Biochemist: Which surface of the target does this nanobody cover?

Structural biologist: A patch of strands, loops and a helical segment on a bacterial CENP-V/GFA domain-containing protein. The structures and every effect on binding are computed predictions, not measurements.

Biochemist: Here is the target sequence: MKFTGQCVCGGVTWTVDGEAVSQFYCHCRSCQKATSAPAVAIAIFPASDVAFSGQPASLSITGEEGAAARLYCAGCGTRVANKPGAEGFTELLAMFPPLCDSTDWFQPSMHLFYEESGIEVSDKLPKYLDMPEAFGGSGKTL

And the starting nanobody: QVQLVETGGGLVQPGGSLRLSCTASGFTSRYNIMTWYRQAPGKQRELVAVIYTVVGKTNYTDSVRGRFTISRDNTKNMVYLQMNSLKPEDTAVYYCNVVGSESWGQGTQVTVSS

Modelled complex:
């Protein structure tokens, strides 16, 4: 599948061409602070399936090389993607579906870090307290 | 929603091999990470193997690494677990699943005894 998106000012744009590895809502406190939103829609793609135009700036949360990094537009501050810091997953990008020009492709399967959530969500998706075991979490759901 | 059927279990001697199969139906684009779990008598269900199908990566719990191989059939929507060098401690009911699904199949019994 193929779709496009852009930051608020249009200075950073992207094309995604491929299948999502995973799609979910994240409720962790880090995501809440980074976006001022109670939860964040996320879709994970191979980095090779994502092409940026207008070079996004990068900010490492910990300052360590190879650590998780936030990609943003230096012109408007829009957070356009995240690089995961987990070993074996550095070739992936976390994209934010609401920034894309179309969102009807987004099919989340679950909520992550729901124990950190400040809101109640009544949909039928599984609500992991942290993460599935496949992601290194406990696998426990509400 | 997602329906999962496991086959291929049986009784085998220590050192033997089995190949488990999983057919999955009801898939949408939301389910691209496939797993095998096992549950031994009196124990909690544990993750054994993962395949991240979009990127083709695999991962395994330490006790099976090097002995078990998860794979998928590119022409059919099937997932396999090749189990080699089986030990009595591998005796369990084996379940396949997909990350983000709360649906489970009935599993397939693997028994390793002399």
């Amino acid at each position: 599948m193929k779709f496009t998106g852009q930051c608020v000012c249009g200075g950073v744009t992207w094309t995604v061409d491929g299948e999502a590895v995973s799609q979910f809502y994240c409720h962790c406190r880090s995501c809440q602070k980074a976006t001022s939103a109670p939860a964040v829609a996320i879709a994970i793609f191979p980095a090779s399936d994502v092409a940026f135009s207008g070079q996004p700036a990068s900010l490492s949360i910990t300052g360590e090389e190879g650590a998780a990094a936030r990609l943003y537009c230096a012109g408007c501050g829009t957070r356009v993607a995240n690089k995961p810091g987990a070993e074996g997953f550095t070739e992936l990008l976390a994209m934010f579906p609401p920034l894309c020009d179309s969102t009807d492709w987004f099919q989340p399967s679950m909520h992550l870090f729901y124990e950190e959530s400040g809101i109640e969500v009544s949909d039928k998706l599984p609500k992991y307290l942290d993460m599935p075991e496949a992601f290194g979490g406990s696998g426990k759901t509400l | 929603q997602v329906q999962l059927v496991e086959t291929g279990g049986g009784l085998v001697q220590p050192g033997g091999s089995l190949r488990l199969s999983c057919t999955a139906s009801g898939f949408t684009s939301r389910y691209n990470i496939m797993t095998w779990y096992r549950q031994a008598p009196g124990k909690q269900r544990e993750l054994v193997a993962v395949i991240y199908t979009v990127v083709g990566k695999t991962n395994y719990t330490d006790s099976v690494r090097g002995r078990f191989t998860i794979s998928r059939d590119n022409t059919k929507n099937m997932v396999y677990l090749q189990m080699n060098s089986l030990k009595p401690e591998d005796t369990a009911v084996y379940y396949c699943n997909v990350v983000g699904s709360e649906s489970w199949g009935q599993g397939t019994q693997v028994t390793v005894s002399s």

Numbering runs sequentially along each chain, without an antibody scheme. What does the binder replacement Tyr52Phe do?

Structural biologist: Tyr52, in CDR2, rests against target Phe89 and hydrogen-bonds to the backbone of target Ala134. Removing its hydroxyl gives a predicted gain, and we carry it forward. Phe52 lies against target Phe135, so this aromatic neighborhood seems to suit a nonpolar ring.

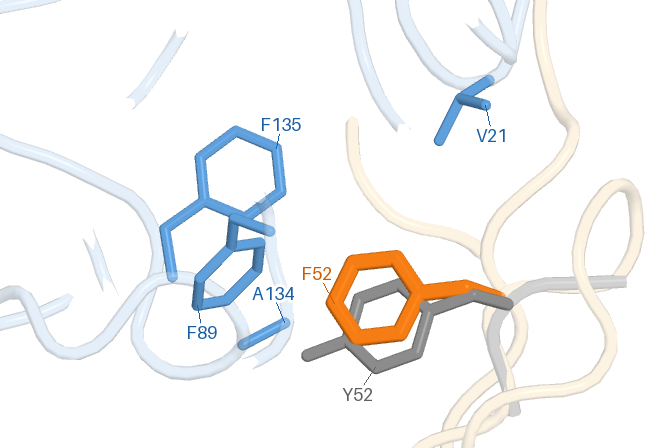
Tyr52Phe beside target Val21, Phe89, Ala134 and Phe135, with the old side chain gray, the new one orange and target residues blue. Here and below, any dashes link polar atoms that lie close in one sampled model; only those that persist from model to model count as bonds in the text.

Biochemist: And Val54Asn, on that background?

Structural biologist: Val54, also in CDR2, nestles against target Glu19, Val21 and Pro46. The predicted loss is large, so valine stays. Asn54 keeps Val21 and hydrogen-bonds to the Glu19 backbone but loses Pro46. The new bond probably cannot repay the lost nonpolar fit.

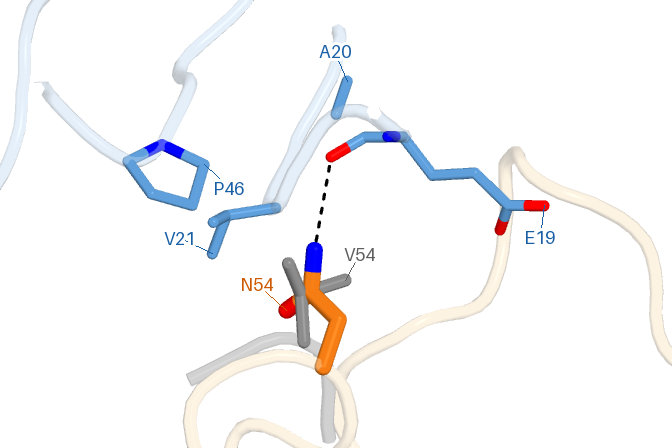
Val54Asn with target Glu19, Val21 and Pro46.

Biochemist: What about Arg30Val + Phe52Tyr?

Structural biologist: Arg30, in CDR1, lies along target Gln107, Pro108 and Ser109, while Phe52 meets target Phe135. Against the best design so far, this is a large predicted loss, with no reliable binding position. Since the starting design accommodates Tyr52, I suspect valine is too short to replace Arg30 along that loop.

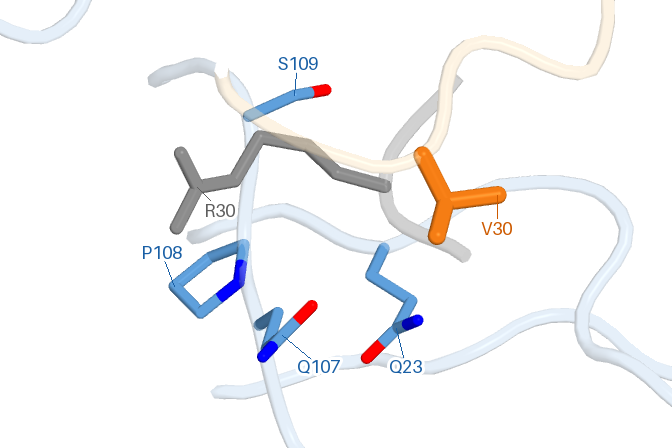
Arg30Val near target Gln107, Pro108 and Ser109.

Biochemist: How does Tyr31Arg + Lys57Asn + Gly100Asn fare?

Structural biologist: Tyr31 in CDR1 touches target Ser109, and Lys57 in CDR2 hydrogen-bonds to the backbone of target Gly88. Gly100 in CDR3 grazes target Ser109, Pro126 and Tyr128. The variant suffers a large predicted loss and is dropped. Its placement is uncertain, so contacts cannot tell us which replacement is responsible.

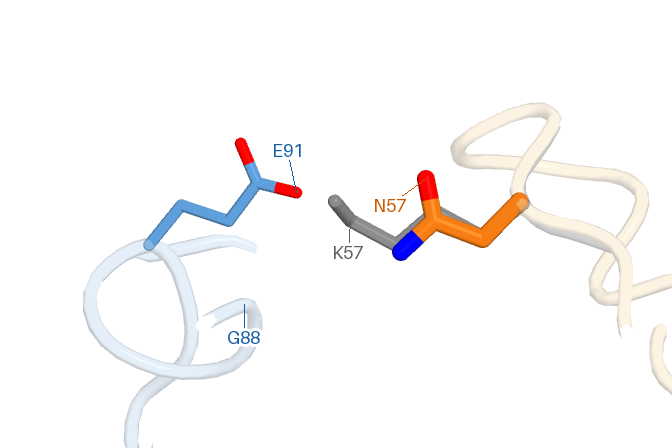
Lys57Asn laid onto the earlier pose, beside target Gly88 and Glu91.

Biochemist: And Arg30Gln + Val54Asn + Gly100Trp?

Structural biologist: Arg30 follows the target's Gln107 loop, Val54 covers the patch around target Val21, and Gly100 makes only glancing contact. A large predicted loss follows, and no dependable pose emerges. Asn54 is already unfavorable alone; tryptophan might add crowding, but its effect isn't isolated.

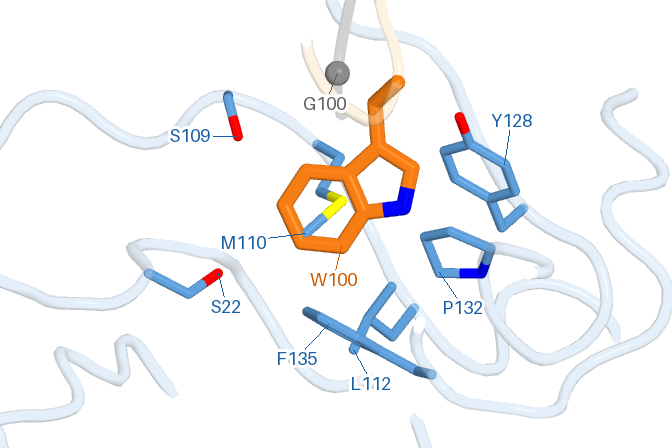
Gly100Trp laid onto the earlier pose, among target Ser109, Met110, Tyr128 and Pro132.

Biochemist: What happens with Tyr31Leu + Val54Ile?

Structural biologist: Tyr31 leans on target Ser109, and Val54 on target Glu19, Val21 and Pro46. The pair brings a predicted loss and isn't kept. Ile54 retains those partners, but Leu31 has no steady contact, and binder Arg30 loses target Gln107 and Ser109. That suggests a loosened CDR1, though isoleucine could contribute.

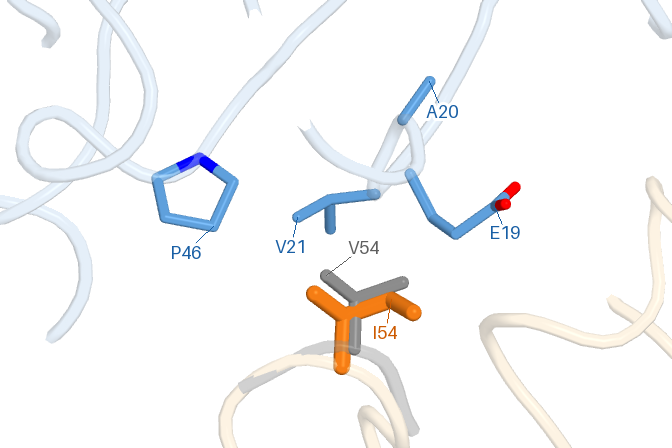
Val54Ile with target Glu19, Val21 and Pro46.

Biochemist: What about Ile33Leu alone?

Structural biologist: Ile33, in CDR1, sits against target Phe135. Its isomer produces a large predicted loss, and the binder can no longer be placed reliably. Size and hydrophobicity hardly change, so isoleucine's branching near the backbone probably matters. The best design so far still carries only Tyr52Phe.

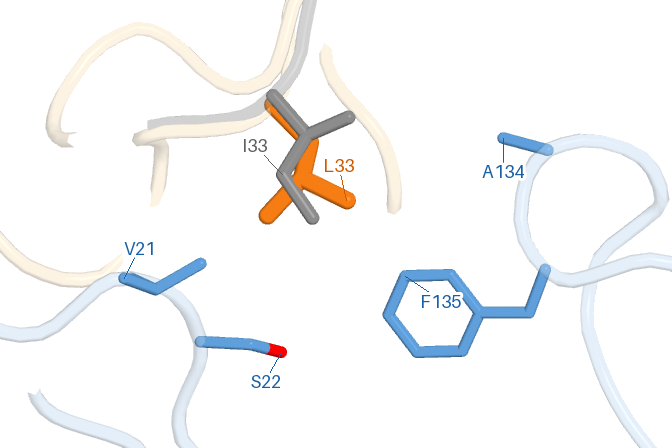
Ile33Leu near target Val21, Ser22, Ala134 and Phe135.

Biochemist: And Met34Leu + Lys57Leu?

Structural biologist: Met34, in CDR1, has no steady target contact, while Lys57 bonds to the backbone of target Gly88. This is a predicted gain, and both replacements join the best design so far. Leu34 also lacks a steady partner, but Leu57 settles against target Phe89. Covering that ring may be worth more than a flexible lysine's hydrogen bond, although Leu34 could help from within the nanobody.

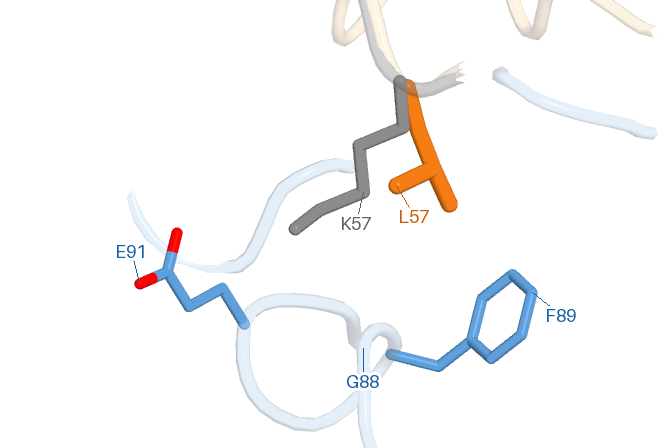
Lys57Leu beside target Gly88, Phe89 and Glu91.

Biochemist: How does Thr28Asp + Ser29Asn + Glu102Ile compare?

Structural biologist: In CDR1, Thr28 brushes target Gln107 and Ser29 hydrogen-bonds to it. Glu102, in CDR3, rests on target Pro126. Together the replacements yield a predicted gain, and all are kept. Asp28 still brushes Gln107, Asn29 gives up the bond for faint contacts, and binder Arg30 loses target Pro108. Ile102 stays on Pro126, whose nonpolar ring plausibly prefers a hydrocarbon to a charge, but the credit can't be divided.

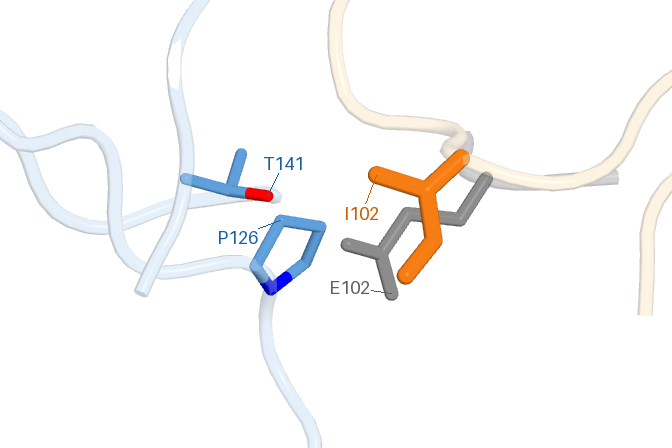
Glu102Ile with target Pro126 and Thr141.

Biochemist: From there, what does Asp28His + Val99Thr + Ile102Met do?

Structural biologist: Asp28 skims target Gln107, Val99 in CDR3 contacts target Met110 and Pro132, and Ile102 covers target Pro126. A large predicted loss rules this variant out. Those contacts persist, and Met102 adds target Thr141, but the binder's framework Tyr37 loses its hydrogen bond to target Glu133. That loss, or threonine's hydroxyl among nonpolar neighbors, may explain the result.

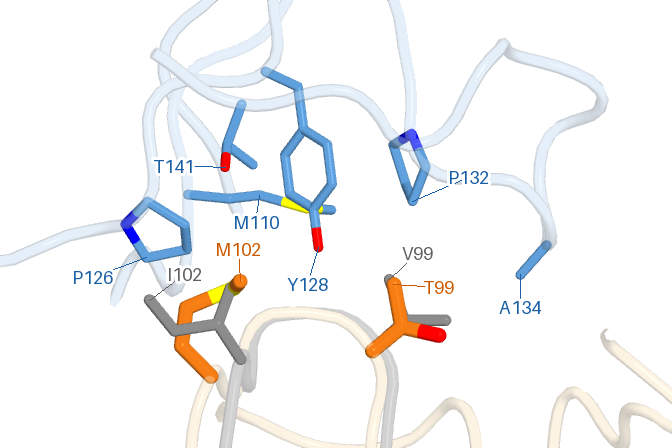
Val99Thr + Ile102Met with target Met110, Pro126, Pro132 and Thr141.

Biochemist: And Val54Leu?

Structural biologist: Val54 still meets target Glu19, Val21 and Pro46. Leucine comes out as a predicted loss and is set aside. It loses Pro46, and binder Arg30 loses target Ser109, although other binder residues gain contacts with target Val21 and Leu92. Like asparagine, leucine branches farther from the backbone, so the site seems to favor valine's compact shape.

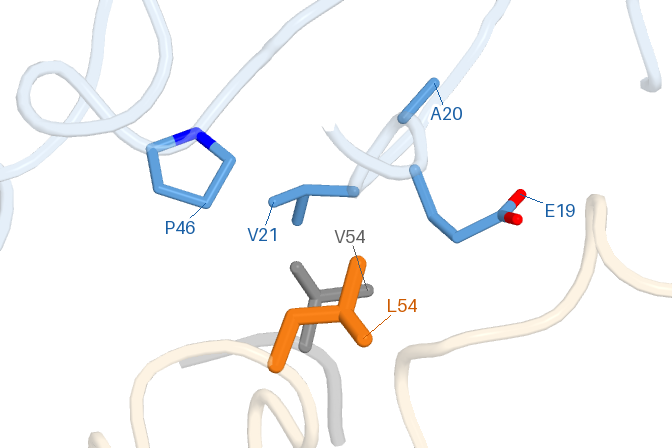
Val54Leu with target Glu19, Val21 and Pro46.

Biochemist: What about Ile33Leu + Phe52Leu?

Structural biologist: Both existing residues touch target Phe135, and Phe52 now also reaches target Phe89. Here the predicted loss is large, with no trustworthy pose. Ile33Leu alone does similar damage, so we learn little about Leu52.

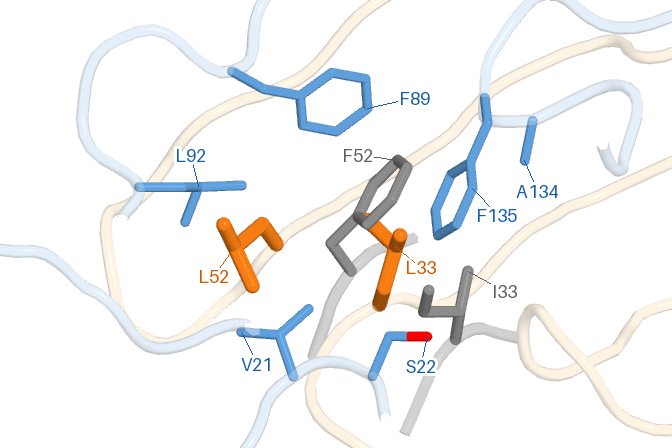
Ile33Leu + Phe52Leu near target Val21, Phe89 and Phe135.

Biochemist: How does Tyr31Glu fare?

Structural biologist: Tyr31 lies against target Ser109. Glutamate causes a large predicted loss, leaving the binder's position unresolved. Leucine here also lacks the Ser109 contact, so I infer that the broad ring helps seat CDR1. The added charge may hurt too.

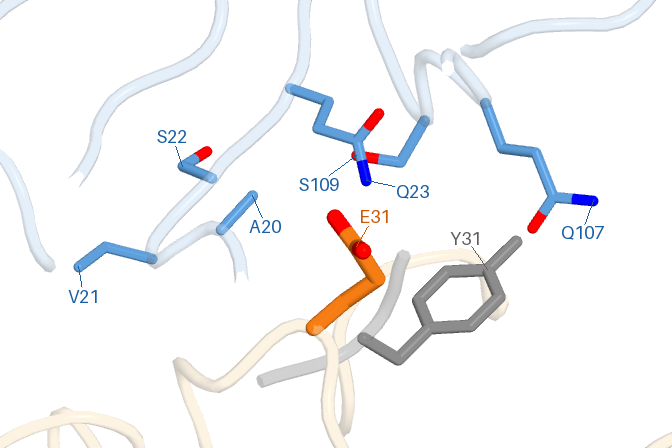
Tyr31Glu laid onto the earlier pose, near target Gln23, Gln107 and Ser109.

Biochemist: And Arg30Asn + Val50Met + Leu57Ile?

Structural biologist: Arg30 contacts target Gln107 and Ser109, Val50 in CDR2 touches target Ala134, and Leu57 covers target Phe89. Relative to the best design so far, the result is a large predicted loss. Asn30 moves to target Gln23, and Ile57 leaves Phe89, merely grazing target Gly88. Met50 keeps Ala134, and binder Tyr37 gains packing against target Glu133. The lost loop contacts are plausible causes, but none is isolated.

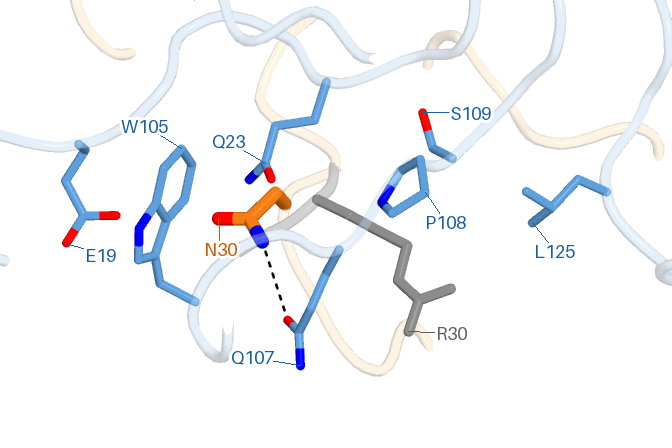
Arg30Asn among target Gln23, Gln107, Pro108 and Ser109.

Biochemist: What happens with Ile33Asn + Ile102Thr?

Structural biologist: The isoleucines rest on target Phe135 and Pro126, respectively. Making both polar leads to a large predicted loss, and the pose shifts. Asn33 only skims target Pro84 and Gly85, and Thr102 target Glu64. Binder Phe52 and Leu57 lose target Phe89, and binder Val55 loses target Pro46. Removing nonpolar anchors probably unseats the interface.

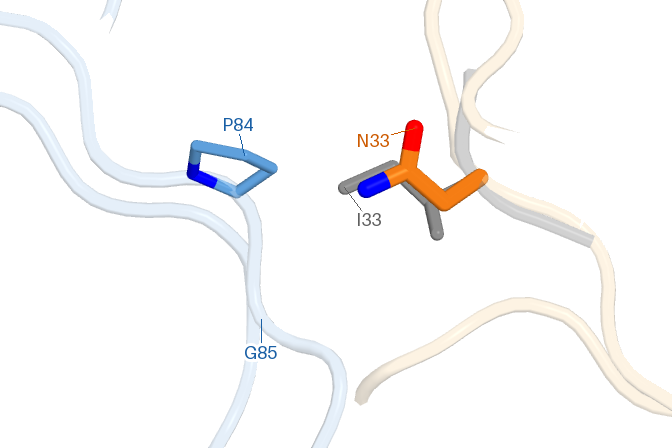
Ile33Asn near target Pro84 and Gly85, with the old binder laid onto the new pose.

Biochemist: Which design is best overall?

Structural biologist: The one carrying Thr28Asp + Ser29Asn + Met34Leu + Tyr52Phe + Lys57Leu + Glu102Ile. It shows a large predicted gain over the start, with a confidently modelled interface. Its sequence is: QVQLVETGGGLVQPGGSLRLSCTASGFDNRYNILTWYRQAPGKQRELVAVIFTVVGLTNYTDSVRGRFTISRDNTKNMVYLQMNSLKPEDTAVYYCNVVGSISWGQGTQVTVSS

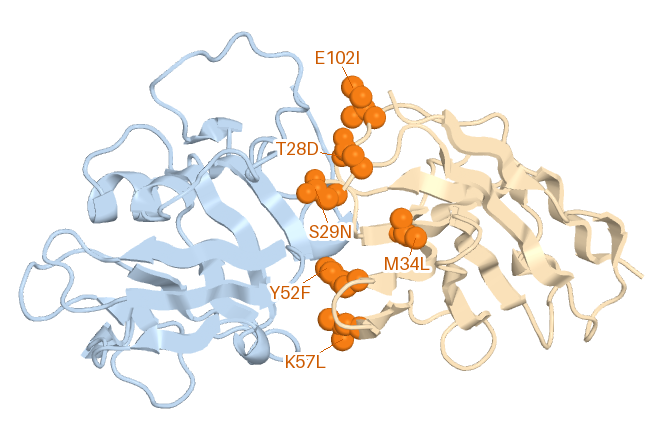
The final complex, with the target pale blue, the binder pale orange and side chains differing from the start as orange spheres.

Biochemist: So what does this target want from a binder?

Structural biologist: The predictions favor closely fitting nonpolar side chains. Around target Phe89 and Phe135, that means binder Ile33, Phe52 and probably Leu57. Binder Val54 suits the target's Val21 and Pro46 patch, with Val55 alongside. In CDR3, Val99 covers target Met110 and Pro132, and Ile102 covers target Pro126, though that evidence comes from combined replacements.

They also favor keeping the binder's long Arg30 and aromatic Tyr31 against the target's Ser109 loop. The best design retains hydrogen bonds from binder Asn32 to the target's Ala20 backbone and from binder Tyr37 to target Glu133, with binder Leu47 and Val50 against that helix.

They argue against polar side chains at the nonpolar anchors, shortening binder position 30, or removing the ring at 31. Shape matters as well as hydrophobicity: even leucine is a predicted loss at binder positions 33 and 54.